Engineer: A tyrosine sits on a target helix, flanked by acidic residues, at the site this nanobody faces. The target is an ArsR family transcriptional regulator from Haloferacales.

Target sequence: MSNPTTAQSDIGESLGHTLKDPAQSGILSVLIREAGYELNPSRICKQAGLDLETFYENIDELEESGLVQYTYIVGNGPVYEVDRSNLSSAIEALA

Starting nanobody: EVQLVESGGGLVQPGGSLRLSCTASGMFFRNRAAGWYRQAPGNQRELAATIGPNGDLNYADSVKGRFTISRDKNTVYLQMNSLKPEDTAVYYCHLELYWDAYTSIHYWGQGTQVTVSS

Here is the predicted structure of the unmutated complex.
């Protein structure tokens, strides 16, 4: 007897991990609170209190989990935002 | 701390091939500007091959058709075919991390020697 695991539970586990990690939760908090602004690495790091290397190490995991996405703007670099659909799904999976 | 470690250099005869590898500790190469530069004795360091953050490739004219750059998650490669004595140089791995519209942080490896001689 067994219950299958769904992709929804994977994203919920990802959010659970993110909420326990100070760097990742800091990044996510900035992206939520400052939605609507162009959030490049400099702006996120300043708001979250992170250095550049810590940001890049942690943003990699957030992108892999699907909670965060980016758009690369030629001449201006990457800007980041929450994937709103995936975040909603992750919240429901944790509930 | 990010560290870049090159390998794969050596002595090879003209017409031969070598494959360089560069491994990053502490972060990934995917979605970042990275690549290979080279410096021959008495010359300035010059671009050999790079991959941009969106995957765009850029090669020096002198190596087009002979060198191929590629990457996976944490390693960037330079396949060098049809090597010529003029390709003799120290080859440096490069990683660029974007900060803002005016600033990027650049990391360099220690270099690996490629010598092409008969």
């Amino acid at each position: 007897m067994s219950n299958p695991t769904t992709a929804q539970s994977d994203i919920g586990e990802s959010l659970g991990h993110t909420l326990k990690d100070p760097a990742q939760s800091g990044i996510l908090s900035v992206l939520i609170r400052e939605a609507g602004y162009e959030l490049n690495p400099s702006r996120i790091c300043k708001q979250a209190g992170l250095d550049l290397e810590t940001f890049y190490e942690n943003i990699d995991e957030l992108e892999e989990s699907g909670l965060v996405q980016y758009t690369y703007i030629v001449g201006n670099g990457p800007v980041y935002e929450v994937d709103r659909s995936n975040l909603s799904s992750a919240i429901e999976a944790l509930a | 701390e990010v560290q870049l470690v090159e390998s794969g250099g050596g002595l090879v005869q003209p017409g031969g091939s070598l494959r360089l590898s560069c491994t990053a500790s502490g972060m990934f190469f995917r979605n970042r500007a990275a690549g290979w530069y080279r410096q021959a004795p008495g010359n300035q360091r010059e671009l050999a091959a790079t991959i941009g953050p969106n995957g765009d490739l850029n090669y020096a004219d002198s190596v087009k058709g002979r060198f191929t750059i590629s990457r996976d998650k944490n390693t960037v490669y330079l396949q060098m075919n049809s090597l010529k004595p003029e390709d003799t140089a120290v080859y440096y791995c490069h990683l660029e991390l974007y900060w803002d519209a005016y600033t990027s942080i650049h990391y360099w490896g220690q270099g690996t020697q490629v010598t092409v001689s008969s």

Analyst: That is the target's Tyr56, with numbering sequential along each chain. No binder here has been made or tested; structures and binding effects alike are predictions. Each step swaps a binder residue in the parent sequence, the best design so far.

Engineer: CDR3's Asp100 grazes the target's Asn40 and Ser42. Does Asp100Gly make a worse binder?

Analyst: Yes, predicted binding is worse. Glycine skims the target's Asn40 and Asn76, and the binder's Trp99 loses target Pro41. Removing the side chain may loosen the loop.

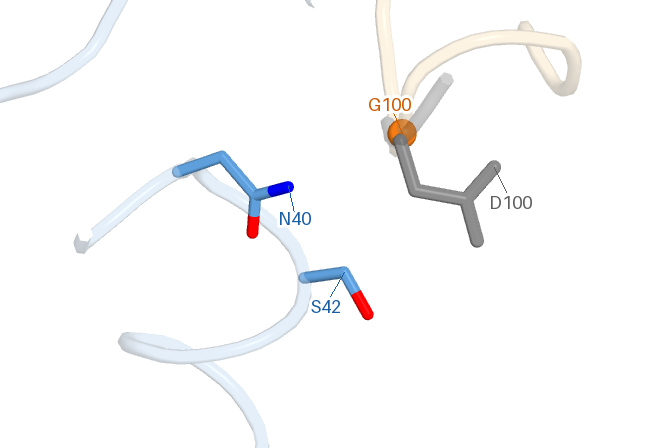
Asp100Gly near target Asn40 and Ser42, with the old side chain gray, the new orange and target residues blue. Dashes in these pictures mark polar contacts in a single prediction; the text goes by what most predictions agree on, which may be fewer bonds.

Engineer: CDR1's Phe28 rests against target Asp60. Is the Phe28Tyr variant stronger or weaker?

Analyst: Neither; it is predicted to bind equivalently. Tyrosine keeps that contact, and its hydroxyl apparently adds little.

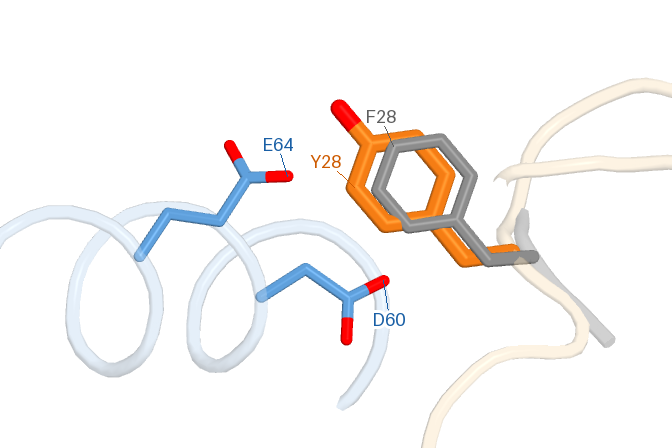
Phe28Tyr beside target Asp60 and Glu64.

Engineer: CDR3's Trp99 covers target Pro41, Ser42, Cys45 and Leu52, with a backbone hydrogen bond to Ser42. How does Trp99Ile rank?

Analyst: Far below the parent sequence in predicted binding. No reliable pose emerges. Isoleucine branches next to the backbone, which might disturb that bond.

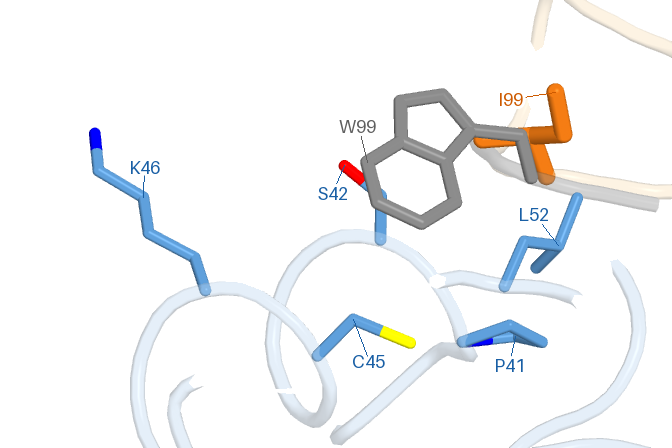
Trp99Ile among target Pro41, Ser42, Cys45 and Leu52.

Engineer: Leu97, also in CDR3, lies against target Leu52 and Tyr56. What's the verdict on Leu97Tyr?

Analyst: Unfavorable, with far weaker predicted binding. The complex cannot be modelled with confidence; perhaps a rigid ring fits poorly where leucine sits.

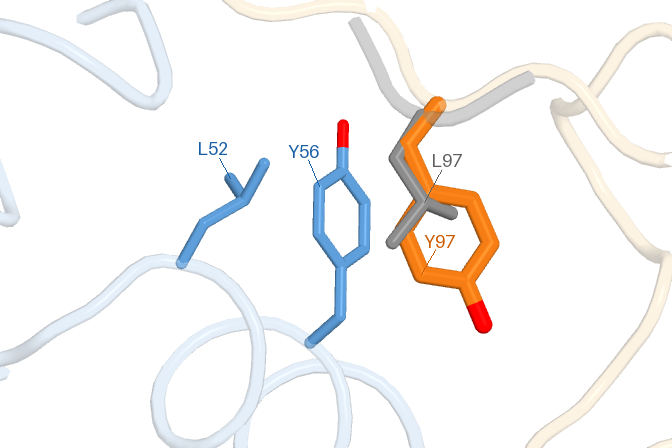
Leu97Tyr facing target Leu52 and Tyr56.

Engineer: CDR2's Pro53 leans on target Tyr72. Is Pro53Arg predicted to bind more strongly?

Analyst: No, more weakly. Arginine keeps the packing and adds a hydrogen bond to Tyr72, so contacts don't explain it. Proline's rigidity may help shape the loop.

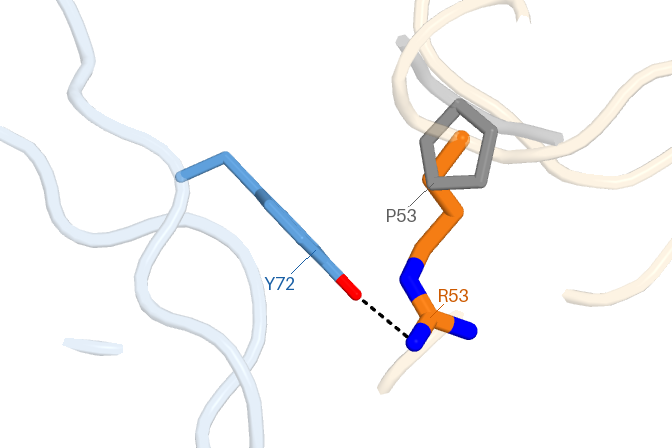
Pro53Arg beside target Tyr72.

Engineer: Back to Trp99, over the target's Pro41, Ser42, Cys45 and Leu52. Is binding lost with Trp99Tyr?

Analyst: No, the prediction is a gain. Tyrosine keeps those contacts and the backbone bond, while the binder's Asp100 settles against Ser42. The smaller ring may seat the loop better. Tyr99 enters the parent sequence.

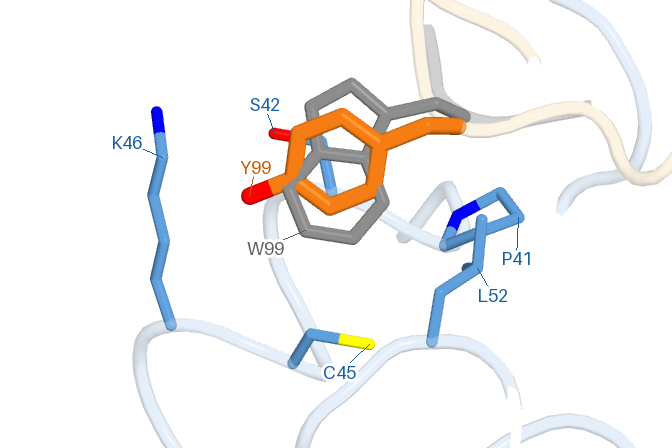
Trp99Tyr among target Pro41, Ser42, Cys45 and Leu52.

Engineer: CDR1's Arg32 lies against target Tyr56 and forms a salt bridge with Asp60. Is the binder worse after Arg32Asp?

Analyst: Yes, far worse in the prediction, which yields no trustworthy pose. A negative charge replaces Asp60's positive partner, probably turning attraction into repulsion.

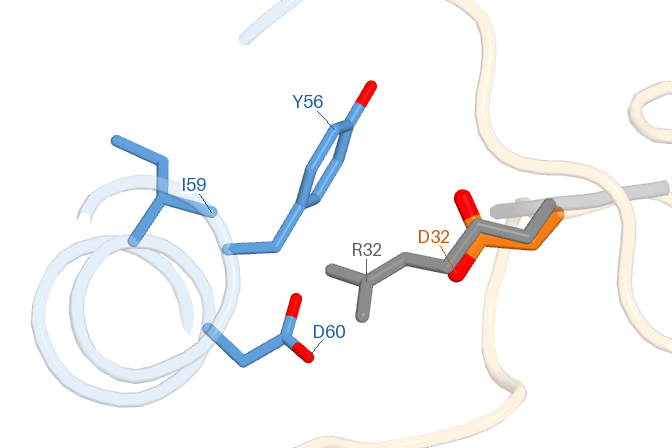
Arg32Asp near target Tyr56, Ile59 and Asp60.

Engineer: With those same arginine contacts at stake, does Arg32Tyr give a stronger binder or a weaker one?

Analyst: A much weaker one, as computed. Again the placement is uncertain. Tyrosine is neutral, which suggests that avoiding repulsion is not enough.

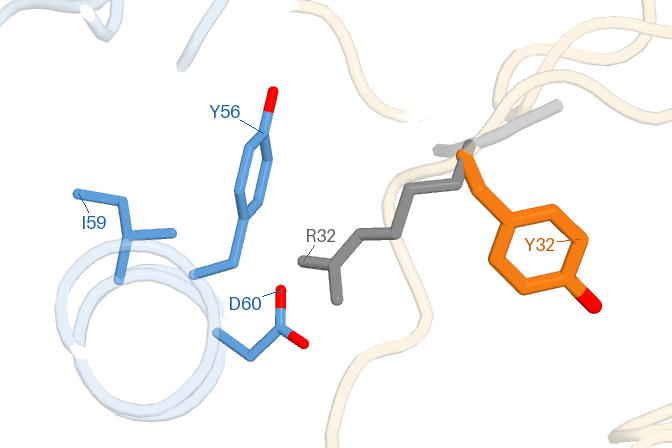
Arg32Tyr near target Tyr56, Ile59 and Asp60.

Engineer: Leu97 now touches just target Tyr56. Where does Leu97Trp rank?

Analyst: Below the parent sequence, by prediction. Tryptophan reaches target Glu53 as well as Tyr56, but the binder's Tyr98 loses target Pro41 and its hydrogen bond to Asn76's backbone. New contacts elsewhere apparently don't compensate. Both aromatics seem to fit poorly here, though size alone can't explain why tyrosine fares worse.

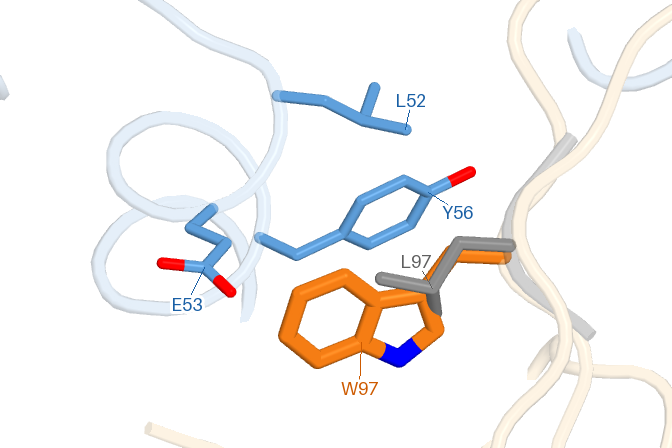
Leu97Trp facing target Leu52, Glu53 and Tyr56.

Engineer: CDR1's Asn31 hydrogen-bonds to target Glu63 and touches Tyr70. What's the verdict on Asn31Gly?

Analyst: Neutral; predicted binding is unchanged. Glycine's backbone bonds to target Tyr72 instead, possibly offsetting the losses. Asn31 stays.

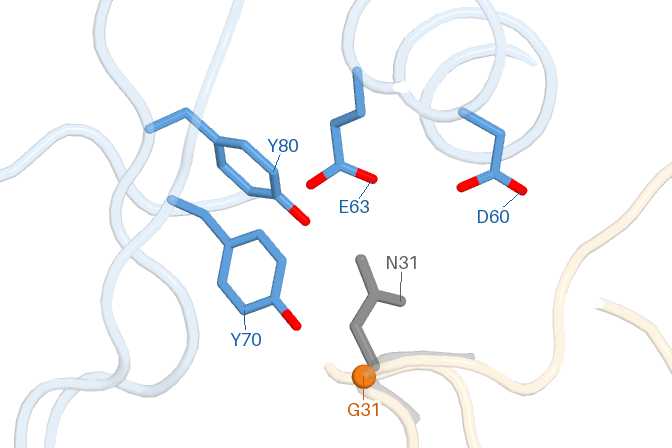
Asn31Gly near target Asp60, Glu63 and Tyr70.

Engineer: Phe28 now contacts target Asp60 and Glu64. Is Phe28Gly expected to bind more strongly?

Analyst: Yes, it is. Glycine only brushes Asp60, and the binder's Tyr99 loses target Cys45, so added contact isn't the reason. Either aromatic ring may be awkward beside carboxylates that prefer water, or glycine may relax CDR1. Gly28 is carried forward.

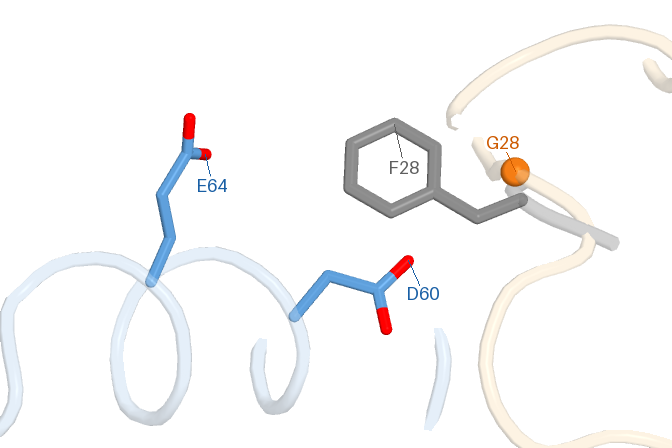
Phe28Gly beside target Asp60 and Glu64.

Engineer: Asp100 sits against target Ser42. Is binding lost with Asp100Leu?

Analyst: Yes, predicted binding declines sharply. Leucine still touches Ser42, but the binder's Tyr98 loses target Pro41. Taken with the glycine result, this suggests that a short polar side chain suits this polar edge.

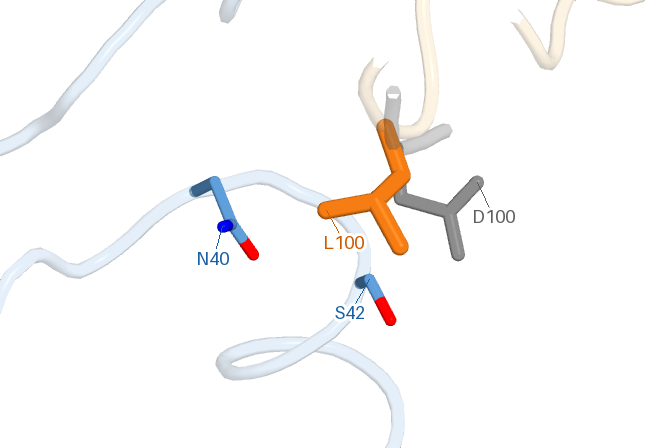
Asp100Leu near target Asn40 and Ser42.

Engineer: Arg32 still holds target Tyr56 and Asp60. Is the binder worse after Arg32Met?

Analyst: Yes, much worse as modelled. Methionine keeps the Tyr56 packing without the salt bridge. The binder's Arg30 pairs with Asp60 instead, yet its Tyr98 loses target Pro41 and Asn76. The charge seems to be needed at position 32 itself.

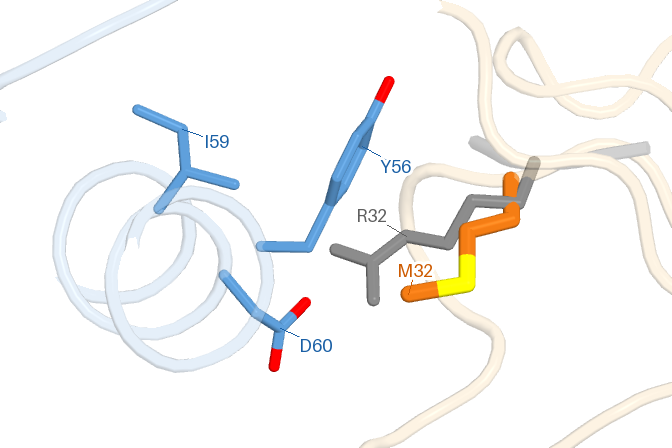
Arg32Met near target Tyr56, Ile59 and Asp60.

Engineer: CDR1's Ala33 has no consistent target contact. Is the Ala33Gly variant stronger or weaker?

Analyst: Stronger, the prediction says. Glycine makes no steady contact either, but the binder's Pro53 now reaches target Pro78. Removing the methyl may let neighboring loops settle closer. Gly33 joins the parent sequence.

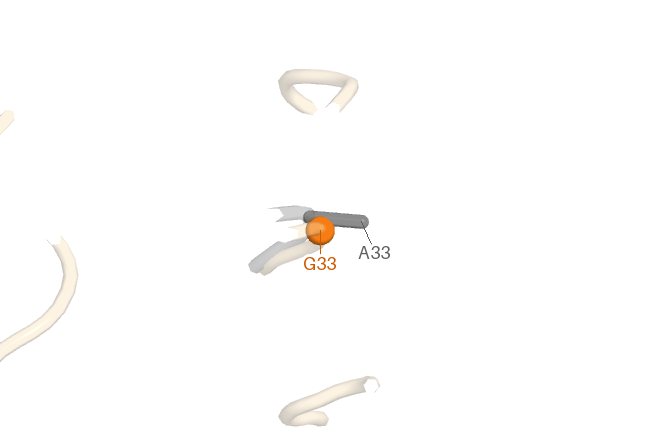
Ala33Gly, with no target residue close enough to be drawn.

Engineer: In this parent sequence, Arg32 retains target Tyr56 and Asp60. How does Arg32Tyr rank here?

Analyst: Far below it in predicted binding. This time there is a pose, with tyrosine against Tyr56 and hydrogen-bonded to its backbone. But the salt bridge is gone, and the binder's Pro53 and Tyr98 shed contacts. A neutral hydrogen bond apparently cannot replace the ion pair.

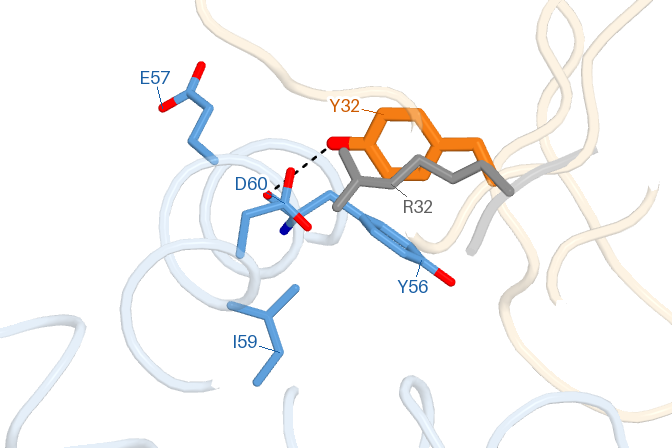
Arg32Tyr near target Tyr56, Glu57, Ile59 and Asp60.

Engineer: CDR2's Asn54 touches target Tyr72. What's the verdict on Asn54Phe?

Analyst: Strongly unfavorable for predicted binding. Phenylalanine spreads across target Tyr70, Thr71 and Tyr72, but the binder's Pro53 loses target Pro78 and its backbone bond to Tyr70. The ring probably nudges CDR2 out of position.

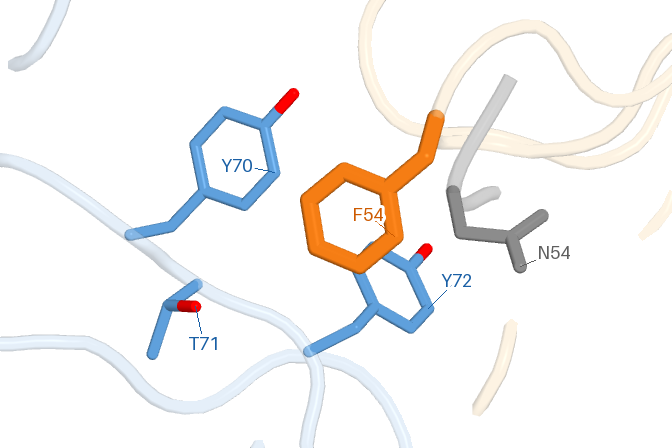
Asn54Phe along target Tyr70, Thr71 and Tyr72.

Engineer: Tyr99 covers target Pro41, Ser42 and Leu52, with the backbone bond to Ser42. Is Tyr99Leu predicted to bind more strongly?

Analyst: No, it appears comparable. Leucine gives up Pro41 but keeps Ser42, Leu52 and the bond, amid gains and losses elsewhere. A ring thus seems optional, and isoleucine's problem may be where it branches. Tyr99 stays.

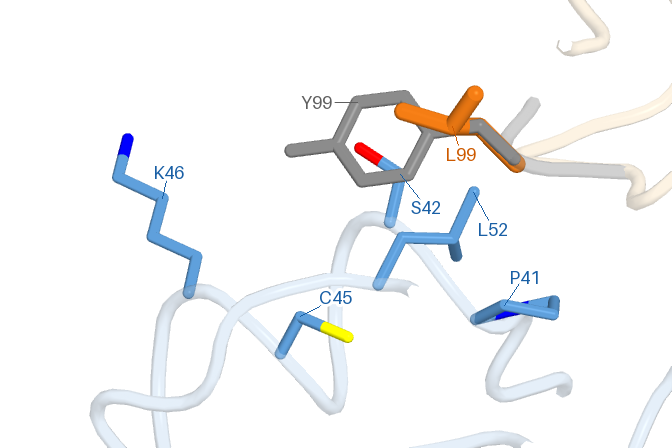
Tyr99Leu among target Pro41, Ser42, Cys45 and Leu52.

Engineer: Which design is best overall?

Analyst: The one carrying Trp99Tyr, Phe28Gly and Ala33Gly. It has a confidently modelled interface and is predicted to bind far better than the start.

Final nanobody: EVQLVESGGGLVQPGGSLRLSCTASGMGFRNRGAGWYRQAPGNQRELAATIGPNGDLNYADSVKGRFTISRDKNTVYLQMNSLKPEDTAVYYCHLELYYDAYTSIHYWGQGTQVTVSS

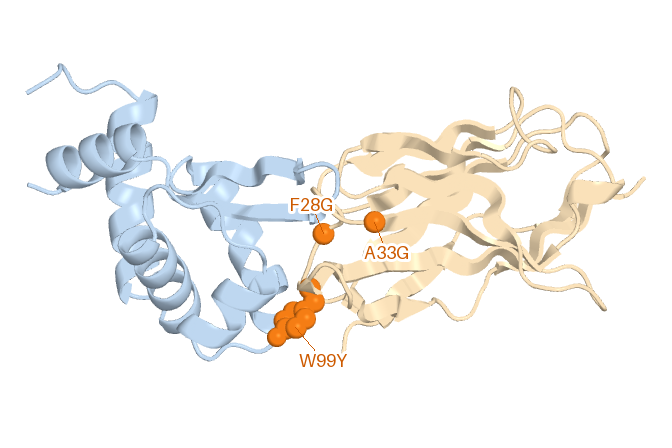
The final complex, with the target pale blue, the binder pale orange and side chains that differ from the start as orange spheres.

Engineer: What does this target want from a binder?

Analyst: The predictions favor arginine at binder position 32, against target Tyr56 and paired with Asp60. The binder's Arg30 and Lys73 also pair with target Glu64, though no swap probes them.

In CDR3, they favor leucine at 97 against target Tyr56, tyrosine or leucine at 99 with its backbone bonded to target Ser42, and aspartate at 100. The binder's Tyr98 is never swapped, but it often loses contacts in designs with weaker predicted binding. Elsewhere, they favor glycine at 28 and 33, and Pro53 and Asn54 against target Tyr72, while position 31 tolerates glycine.

They disfavor neutral or acidic replacements at 32, aromatics at 97, isoleucine at 99, glycine or leucine at 100, arginine at 53 and phenylalanine at 54. Extra contact from a bigger side chain is no reliable gain here, especially when its neighbors lose theirs.